Target, Sporulation inhibitor A from Bacillales: MNYQFHPSPRPSSLELLTDEQLLNIFELAVQAKASPDFIQIIENVLEGRNIPFLKEQLEELSKEVEE

Starting antibody Fv, numbered sequentially along each chain: VH: QVQLVQSGAEVKKPGASVKVSCKASGYTFALSEMNWVRQAPGQGLEWMGWIIPAPGATDYAQKVQGRVTMTADTSTSTAYMDLRSLRSDDTAVYYCARLDLDSSHDAMDVWGQGTTVTVSS VL: DIVMTQTPLSLSVTPGQPASISCKSSQSLLYSLGDTYLYWYLQKPGQPPQLLIYEASNRFSGVPDRFSGSGSGTDFTLKISRVEAEDVGIYYCMQSLQSPRTFGQGTKVEIK

The predicted pose of the binder on its target:
Amino acid sequence: MNYQFHPSPRPSSLELLTDEQLLNIFELAVQAKASPDFIQIIENVLEGRNIPFLKEQLEELSKEVEE
Amino acid sequence: QVQLVQSGAEVKKPGASVKVSCKASGYTFALSEMNWVRQAPGQGLEWMGWIIPAPGATDYAQKVQGRVTMTADTSTSTAYMDLRSLRSDDTAVYYCARLDLDSSHDAMDVWGQGTTVTVSS
Amino acid sequence: DIVMTQTPLSLSVTPGQPASISCKSSQSLLYSLGDTYLYWYLQKPGQPPQLLIYEASNRFSGVPDRFSGSGSGTDFTLKISRVEAEDVGIYYCMQSLQSPRTFGQGTKVEIK
């Protein structure tokens, strides 16, 4: 699959969130051990936002939950 | 086991405000949309908006924009809908409805029992 | 706003006979490669709405298989293969593609 067009289950919900709100819900989803599919949906929306150093930010948020 | 239990019926005069509560149990409250949908007597369903409690993000229908505030208290798993400057055409049954963001169906799958709000002079 | 139009607005059905309800949206509800944001709800007398069908054709948990949804794009259908007394109420289609979420006018189904 050449990803750039993953289906979004609720374009009007997650796409309405600010970058900070999306990062916050990502962290909470990891803390709550939400399904991998849901976490990937959040990541896909974030990737469409052109956030600087996004991958590094997401890795850092995931490490905080582990620890 | 998922349950939404709403506050009791309200009778209000035009110009007043009403705040309806929706207490959730049996699921992860913070990671779900709580939607509010109303139904005027003999009429269809009208979506008013949602809140996602974890970030506190909201989206309101344009028709009620400026008069509605949706909030959530994660410590009590309770969502609130505050409607101000009430008019007679705000008379309706108000429902809360959960959409679990971590589900495959992306639908309002659990509804509260409804709260009747009557606005009359 | 996406306008959802249901037909008919009322149905009177002999028990055991089929029923069919149409829902048309003012624009396509297809999002990307297959997600269709069309939902069916039943509101039985005196009850809140309950989910029947999600994403046009998927039965929600516990919904009998006599209920089926079909359609794509702008034209959708809910079918009840054999109407039973417990199926009376008002059926709503709803779109969740765009804010605000919008419902059809409702189709009242009753037993004659």

All structures and outcomes described here were predicted by a model, and none was measured experimentally.

## Variant 1: VH W50F

VH W50F ranked about level with the starting sequence, which remained the working design. The tryptophan, in CDR-H2, had rested against target S13. Phenylalanine kept that contact and also reached target L16, while VH D102 lost touch with target A34. A smaller aromatic ring appeared adequate at this stage but offered no advantage.

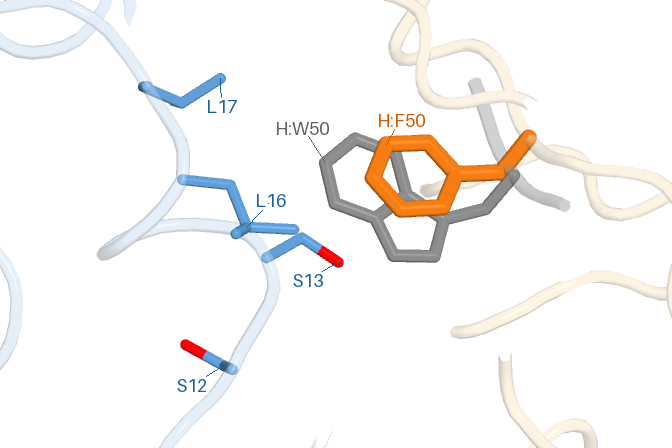
VH W50F, with the old side chain in gray, the new one in orange, and target S12, S13, L16 and L17 in blue. Only one of the repeated predictions is pictured each time, with dashes for its possible hydrogen bonds; the text follows the consensus of the predictions, so the two can differ.

## Variant 2: VH L31Y and D106Y

With VH L31Y and D106Y, the Fv was predicted to bind more tightly, and both replacements were carried forward. In CDR-H1, Y31 retained the leucine's contacts with target I25, L28 and A29 and extended to A32 and F38. In CDR-H3, Y106 gave up the aspartate's salt bridge with target R10 and lay against target P11. Broader nonpolar contact may have outweighed the lost charge pair, although this variant did not separate the two replacements.

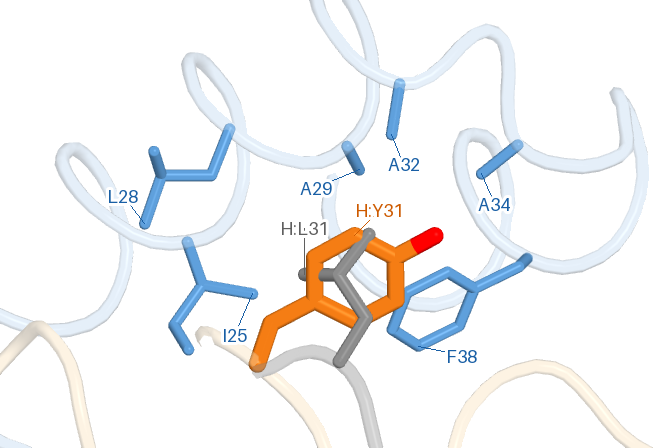
VH L31Y beside target I25, L28, A29, A32, A34 and F38.

## Variant 3: VH Y31F and I52E

The combination of VH Y31F and I52E ranked far worse and was discarded. The complex could not be modelled reliably, so the new contacts were unknown. Y31F removed only a hydroxyl, whereas I52E put a charge where the CDR-H2 isoleucine had met target L17. The cost of burying a carboxylate beside leucine was a plausible but unproven cause.

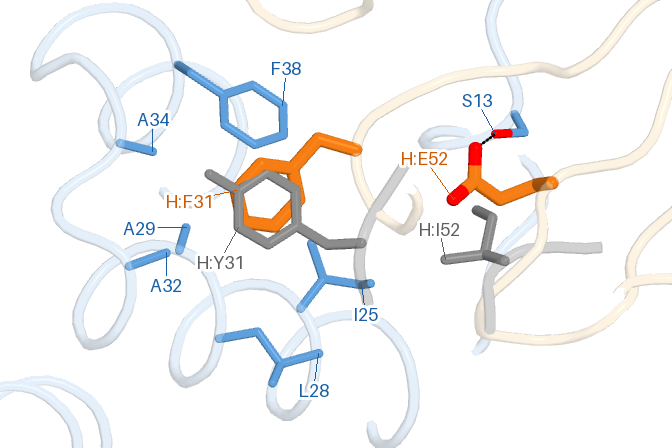
VH Y31F and I52E, with target residues including S13, I25, L28 and F38.

## Variant 4: VL S96T

The predicted effect of VL S96T was neutral, and the working design kept serine. Both residues only grazed target S12 from this CDR-L3 position. Threonine preserved the hydroxyl and added a methyl group that found no evident partner. A hydrogen bond appeared between the VH P55 backbone and target Q21 without shifting the ranking.

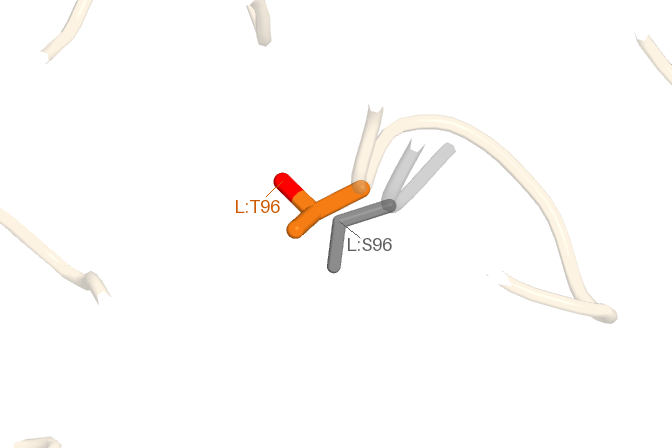
VL S96T, with no target residue near enough to be drawn.

## Variant 5: VL L33F

VL L33F left predicted binding essentially unchanged and was not retained. The CDR-L1 leucine had touched target H6, and phenylalanine met the neighbouring P7 instead. Exchanging one contact for another along the target's N-terminal loop seemed to be an even trade.

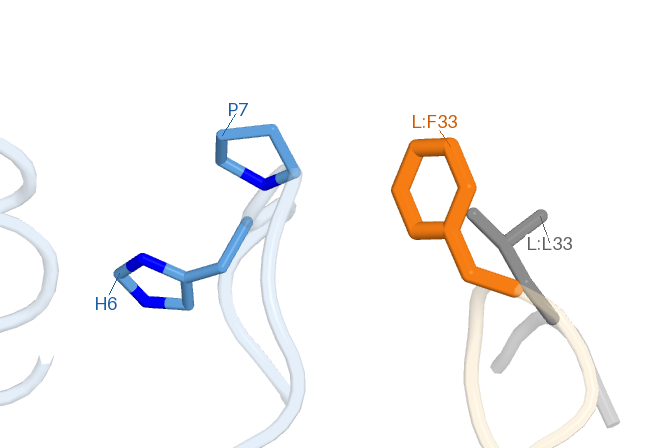
VL L33F near target H6 and P7.

## Variant 6: VH I52R and VL S96D

Pairing VH I52R with VL S96D gave a much poorer predicted binder, and neither was kept. No dependable binding arrangement emerged. Arginine introduced a long, charged side chain where isoleucine had contacted target L17, and aspartate added a charge near target S12. As in variant 3, the result was consistent with a need for a nonpolar residue at VH 52, but the second replacement again left the cause uncertain.

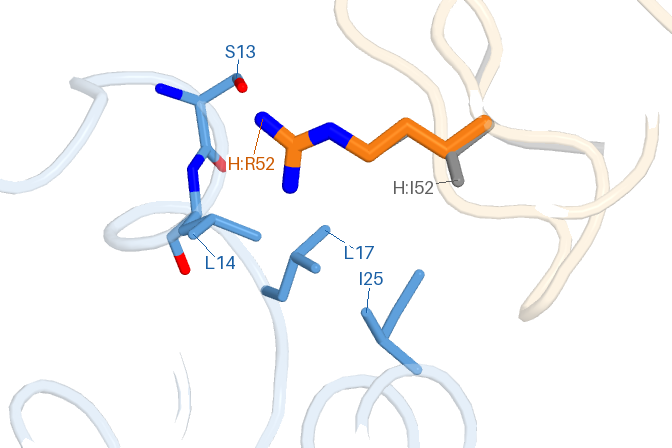
VH I52R superimposed on the earlier design's pose, with target S13, L14, L17 and I25.

## Variant 7: VH A57E and Y106M

Together, VH A57E and Y106M were expected to reduce affinity sharply, so the working design stood. The variant could not be placed on the target with confidence. The CDR-H2 alanine had sat at the margin of target L17 and Q21, where glutamate may have been too large or too polar. Methionine removed the aromatic ring next to target P11. Either change, or both, could have been responsible.

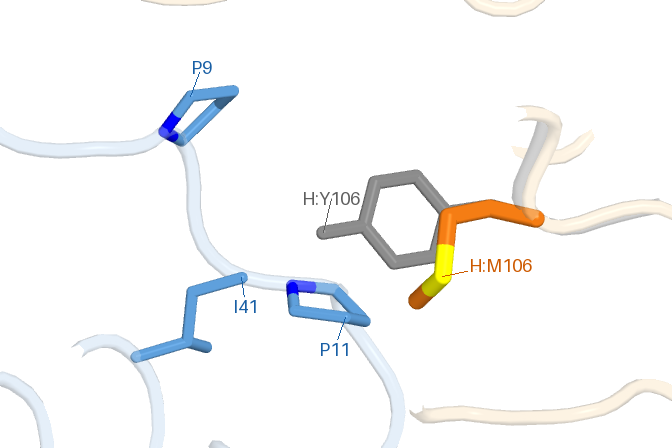
VH Y106M overlaid on the earlier design's pose, with target P9, P11 and I41.

## Variant 8: VH D102I and Y106R

A variant carrying VH D102I and Y106R, both in CDR-H3, was predicted to bind far more weakly and was dropped. Its position on the target was unresolved. D102 had touched target F38 and formed hydrogen bonds with the side chain and backbone of S35, which an isoleucine side chain could not reproduce. Arginine replaced the ring beside target P11 and may have brought a positive charge close to target R10. Their separate effects were unknown.

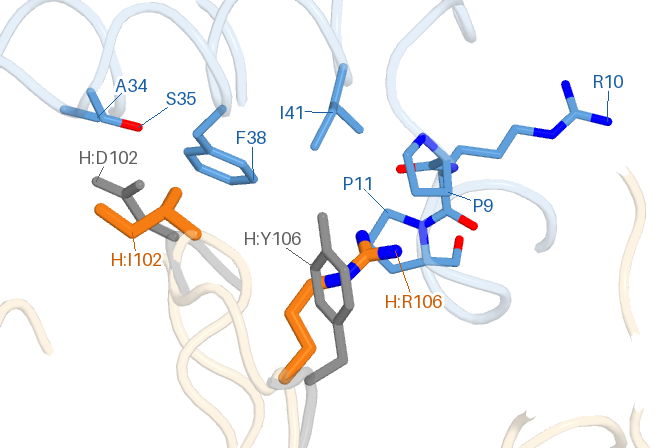
VH D102I and Y106R laid onto the earlier design's pose, with target residues including R10, P11, S35 and F38.

## Variant 9: VH A54G

VH A54G ranked better and entered the working design. Alanine and glycine both made only marginal contact with target N24 and L28, so the direct contacts of this CDR-H2 position did not explain the gain. Elsewhere, VH A30 now reached target L28, and VH Y31 reached target A34. Removing the methyl group, or freeing the backbone, may have let CDR-H1 settle closer to the target helix.

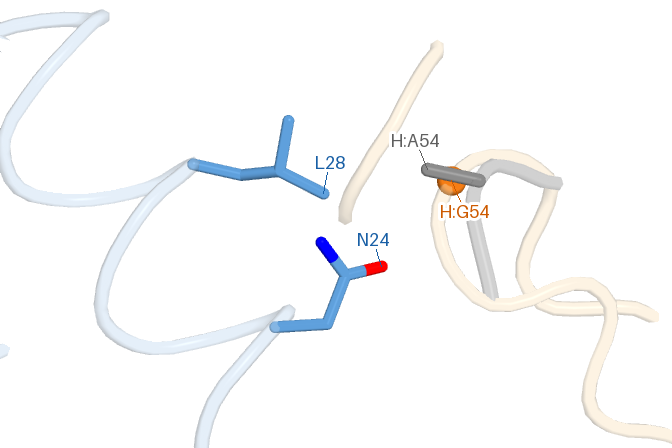
VH A54G opposite target N24 and L28.

## Variant 10: VH A57N

For VH A57N, the predicted effect was strongly negative, and alanine was retained. Alanine had only brushed target L17 and Q21, yet asparagine left no trustworthy model of the complex. Because this replacement was made alone, it showed that the position itself was sensitive. Limited room or a constraint on the CDR-H2 loop shape would fit both this result and the glutamate in variant 7.

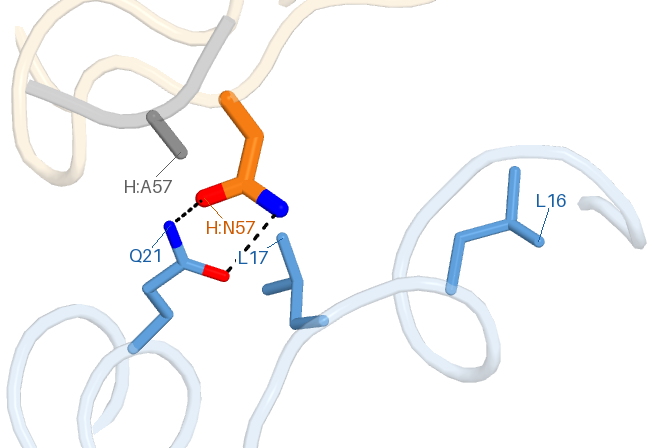
VH A57N with target L16, L17 and Q21.

## Variant 11: VH E33P and I52L

VH E33P with I52L was predicted to bind about as tightly as the working design and was not adopted. Previously, E33 in CDR-H1 had hydrogen-bonded to target S13, and I52 had contacted target L17. Both new residues met target F38 instead, in a different binding orientation. The similar ranking therefore did not show that the original interface tolerated either replacement.

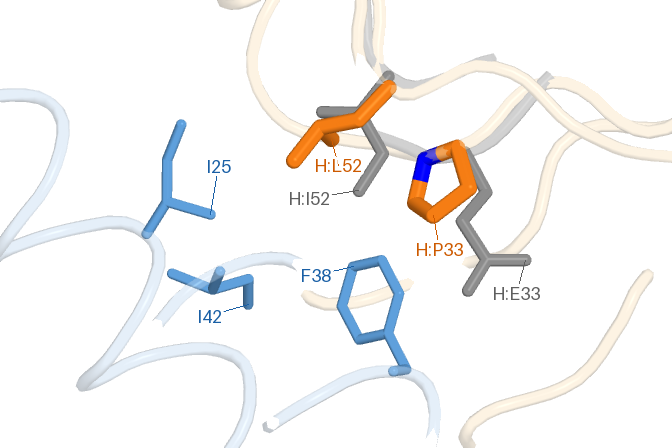
VH E33P and I52L, with the old binder laid onto the new pose, near target I25, F38 and I42.

## Variant 12: VH W50Y and L101W

Introducing VH W50Y and L101W produced a far poorer predicted binder, which was set aside. Y50 still touched target S13. In CDR-H3, W101 kept the leucine's contacts with target P11 and F38, added S13, L14, L17 and I25, and hydrogen-bonded to S13, while VH Y31 lost target A34. These largely expanded contacts did not account for the outcome. The bulky indole may have strained the fit, but an effect of W50Y could not be excluded.

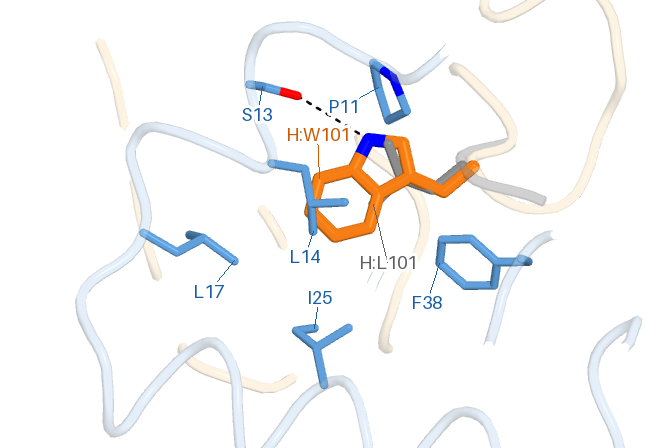
VH L101W among target P11, S13, L14, L17, I25 and F38.

## Variant 13: VH D59T and VL S96T

VH D59T and VL S96T were jointly expected to enhance affinity, and both joined the working design. T59, in CDR-H2, made looser contact with target L16 than aspartate had, while the T96 backbone formed a hydrogen bond with target S12. VH W50 gained a hydrogen bond to the target S12 backbone and contact with L17, and VH L101 reached target R10. Since S96T alone had been neutral in variant 4, the benefit may have come from removing a charge beside target L16, or from the combination.

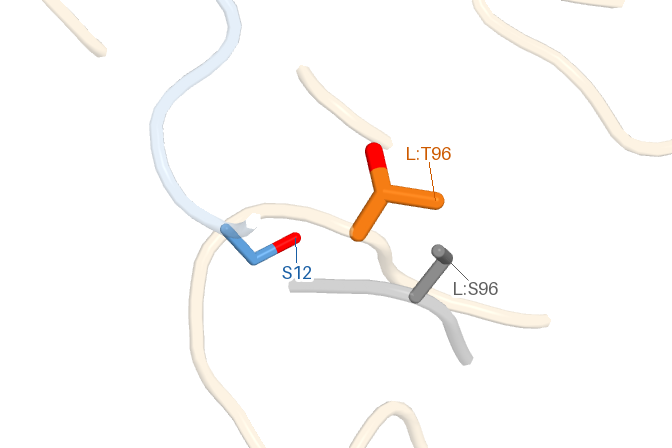
VL S96T next to target S12.

## Variant 14: VH A30L and VL T96S

With VH A30L and the reversion VL T96S, the Fv ranked worse, and neither replacement was kept. The CDR-H1 leucine contacted target L28 just as alanine had. Serine lost the backbone hydrogen bond to target S12 and only skimmed P11. Hydrogen bonds from VH W50 to target S12 and from VH L101 to target R10 also disappeared, as did the contact of VH A57 with target Q21. This suggested a looser hold on the target loop, attributable to neither replacement individually.

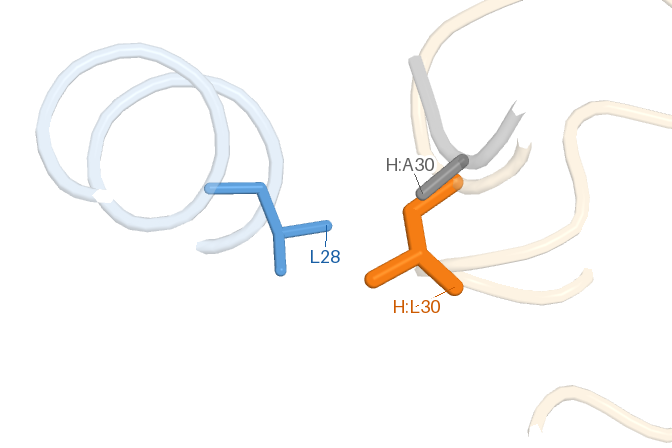
VH A30L beside target L28.

## Variant 15: VH I52M and VL L97W

The predicted effect of VH I52M plus VL L97W was large and negative, leaving the working design unchanged. Methionine preserved contact with target L17 and I25 and added S13. In CDR-L3, tryptophan lost the leucine's contact with target P11 and found no stable substitute. VH W50 also lost its interactions with target S12 and L17, and VH A57 parted from target Q21. Extra bulk near P11 may have disturbed the interface, though the more flexible methionine could also have contributed.

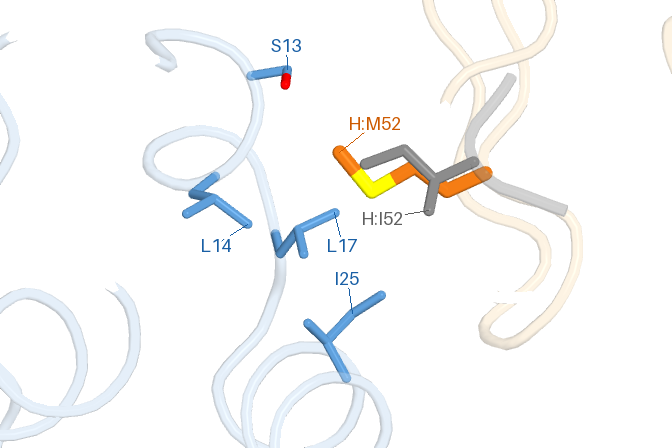
VH I52M with target S13, L14, L17 and I25.

## Variant 16: VH Y31L

The reversion VH Y31L made no appreciable difference to predicted affinity, and tyrosine stayed. It had covered target L28, A29, A34 and F38, whereas leucine covered I25, L28 and A29. VH A30 lost contact with target L28, and VH P55 with target I25. Either side chain apparently suited this nonpolar patch. That pointed to VH D106Y as the likelier source of the gain in variant 2, although the background had since changed.

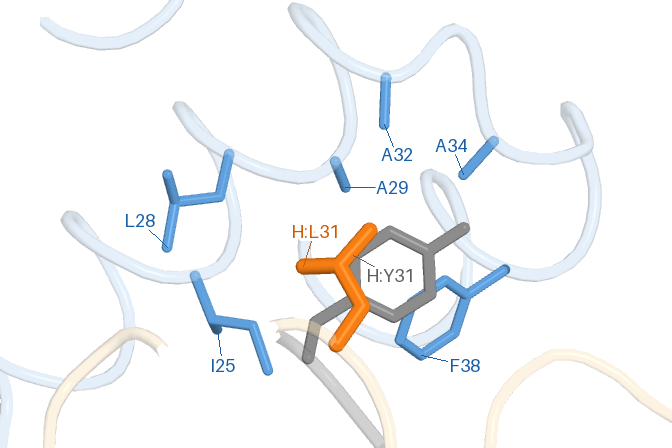
VH Y31L facing target I25, L28, A29, A32, A34 and F38.

## Variant 17: VL Y37W and R101T

The variant combining VL Y37W and R101T was predicted to bind more weakly and was not taken forward. In CDR-L1, tryptophan extended the tyrosine's contact with target P11 to P9 and R10. In CDR-L3, the short threonine lost the arginine's hydrogen bonds to the side chain and backbone of target S12. VH E33 gained packing against target S13, but VH W50 lost its bond to target S12 and VH L101 disengaged from target R10. The added packing probably failed to offset the lost hydrogen bonds.

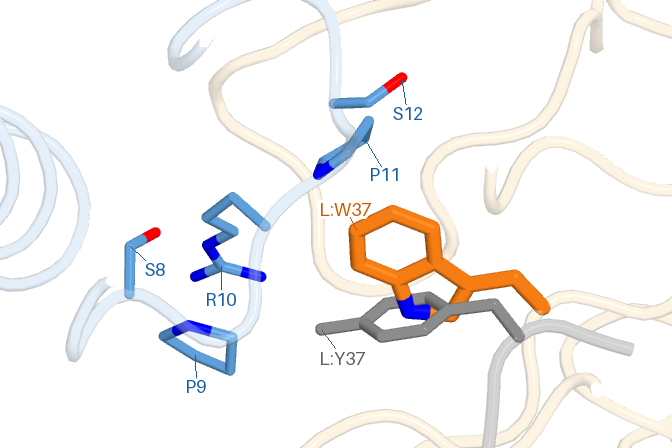
VL Y37W alongside target S8, P9, R10, P11 and S12.

## Final design and target preferences

The best design was variant 13, carrying VH L31Y, A54G, D59T and D106Y together with VL S96T. It ranked far better than the start, and its interface was predicted with moderate confidence.

Final sequence: VH: QVQLVQSGAEVKKPGASVKVSCKASGYTFAYSEMNWVRQAPGQGLEWMGWIIPGPGATTYAQKVQGRVTMTADTSTSTAYMDLRSLRSDDTAVYYCARLDLDSSHYAMDVWGQGTTVTVSS VL: DIVMTQTPLSLSVTPGQPASISCKSSQSLLYSLGDTYLYWYLQKPGQPPQLLIYEASNRFSGVPDRFSGSGSGTDFTLKISRVEAEDVGIYYCMQTLQSPRTFGQGTKVEIK

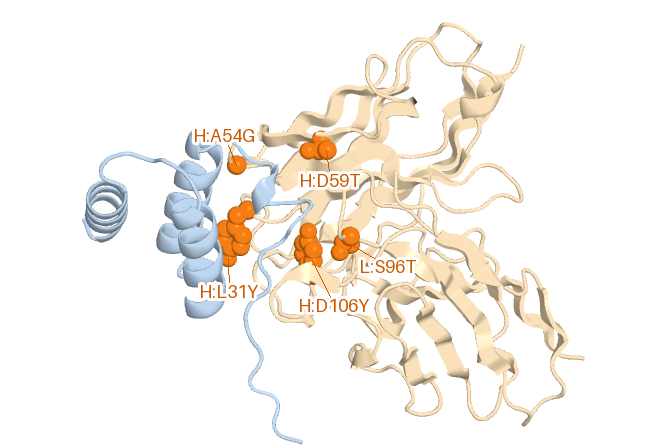
The final complex, with the target in pale blue, the binder in pale orange and side chains that differ from the start as orange spheres.

The predictions favored a binder that held the target's R10–S13 loop through both packing and hydrogen bonds. Aromatic VH Y106, VL Y31 and VL Y37, with aliphatic VL L97, surrounded target P11. VH W50, VH Y106, VL R101 and the VL T96 backbone hydrogen-bonded to target S12, and VH E33 to target S13.

Along the target's nonpolar surface, the preferred residues were isoleucine at VH 52 against L17 and I25, tyrosine or leucine at VH 31 against L28 and A29, and leucine at VH 101 against F38. Nearby, VH D102 supplied a hydrogen-bond acceptor for target S35. Small, uncharged residues were favored in the rest of CDR-H2: glycine at VH 54, alanine at VH 57 and, less certainly, threonine at VH 59.

The clearest change to avoid was asparagine at VH 57. Paired replacements also argued, less directly, against charge at VH 52, tryptophan at VH 101 or VL 97, and removal of VH D102, VH Y106 or VL R101. Larger side chains that touched more of the target did not reliably improve predicted binding.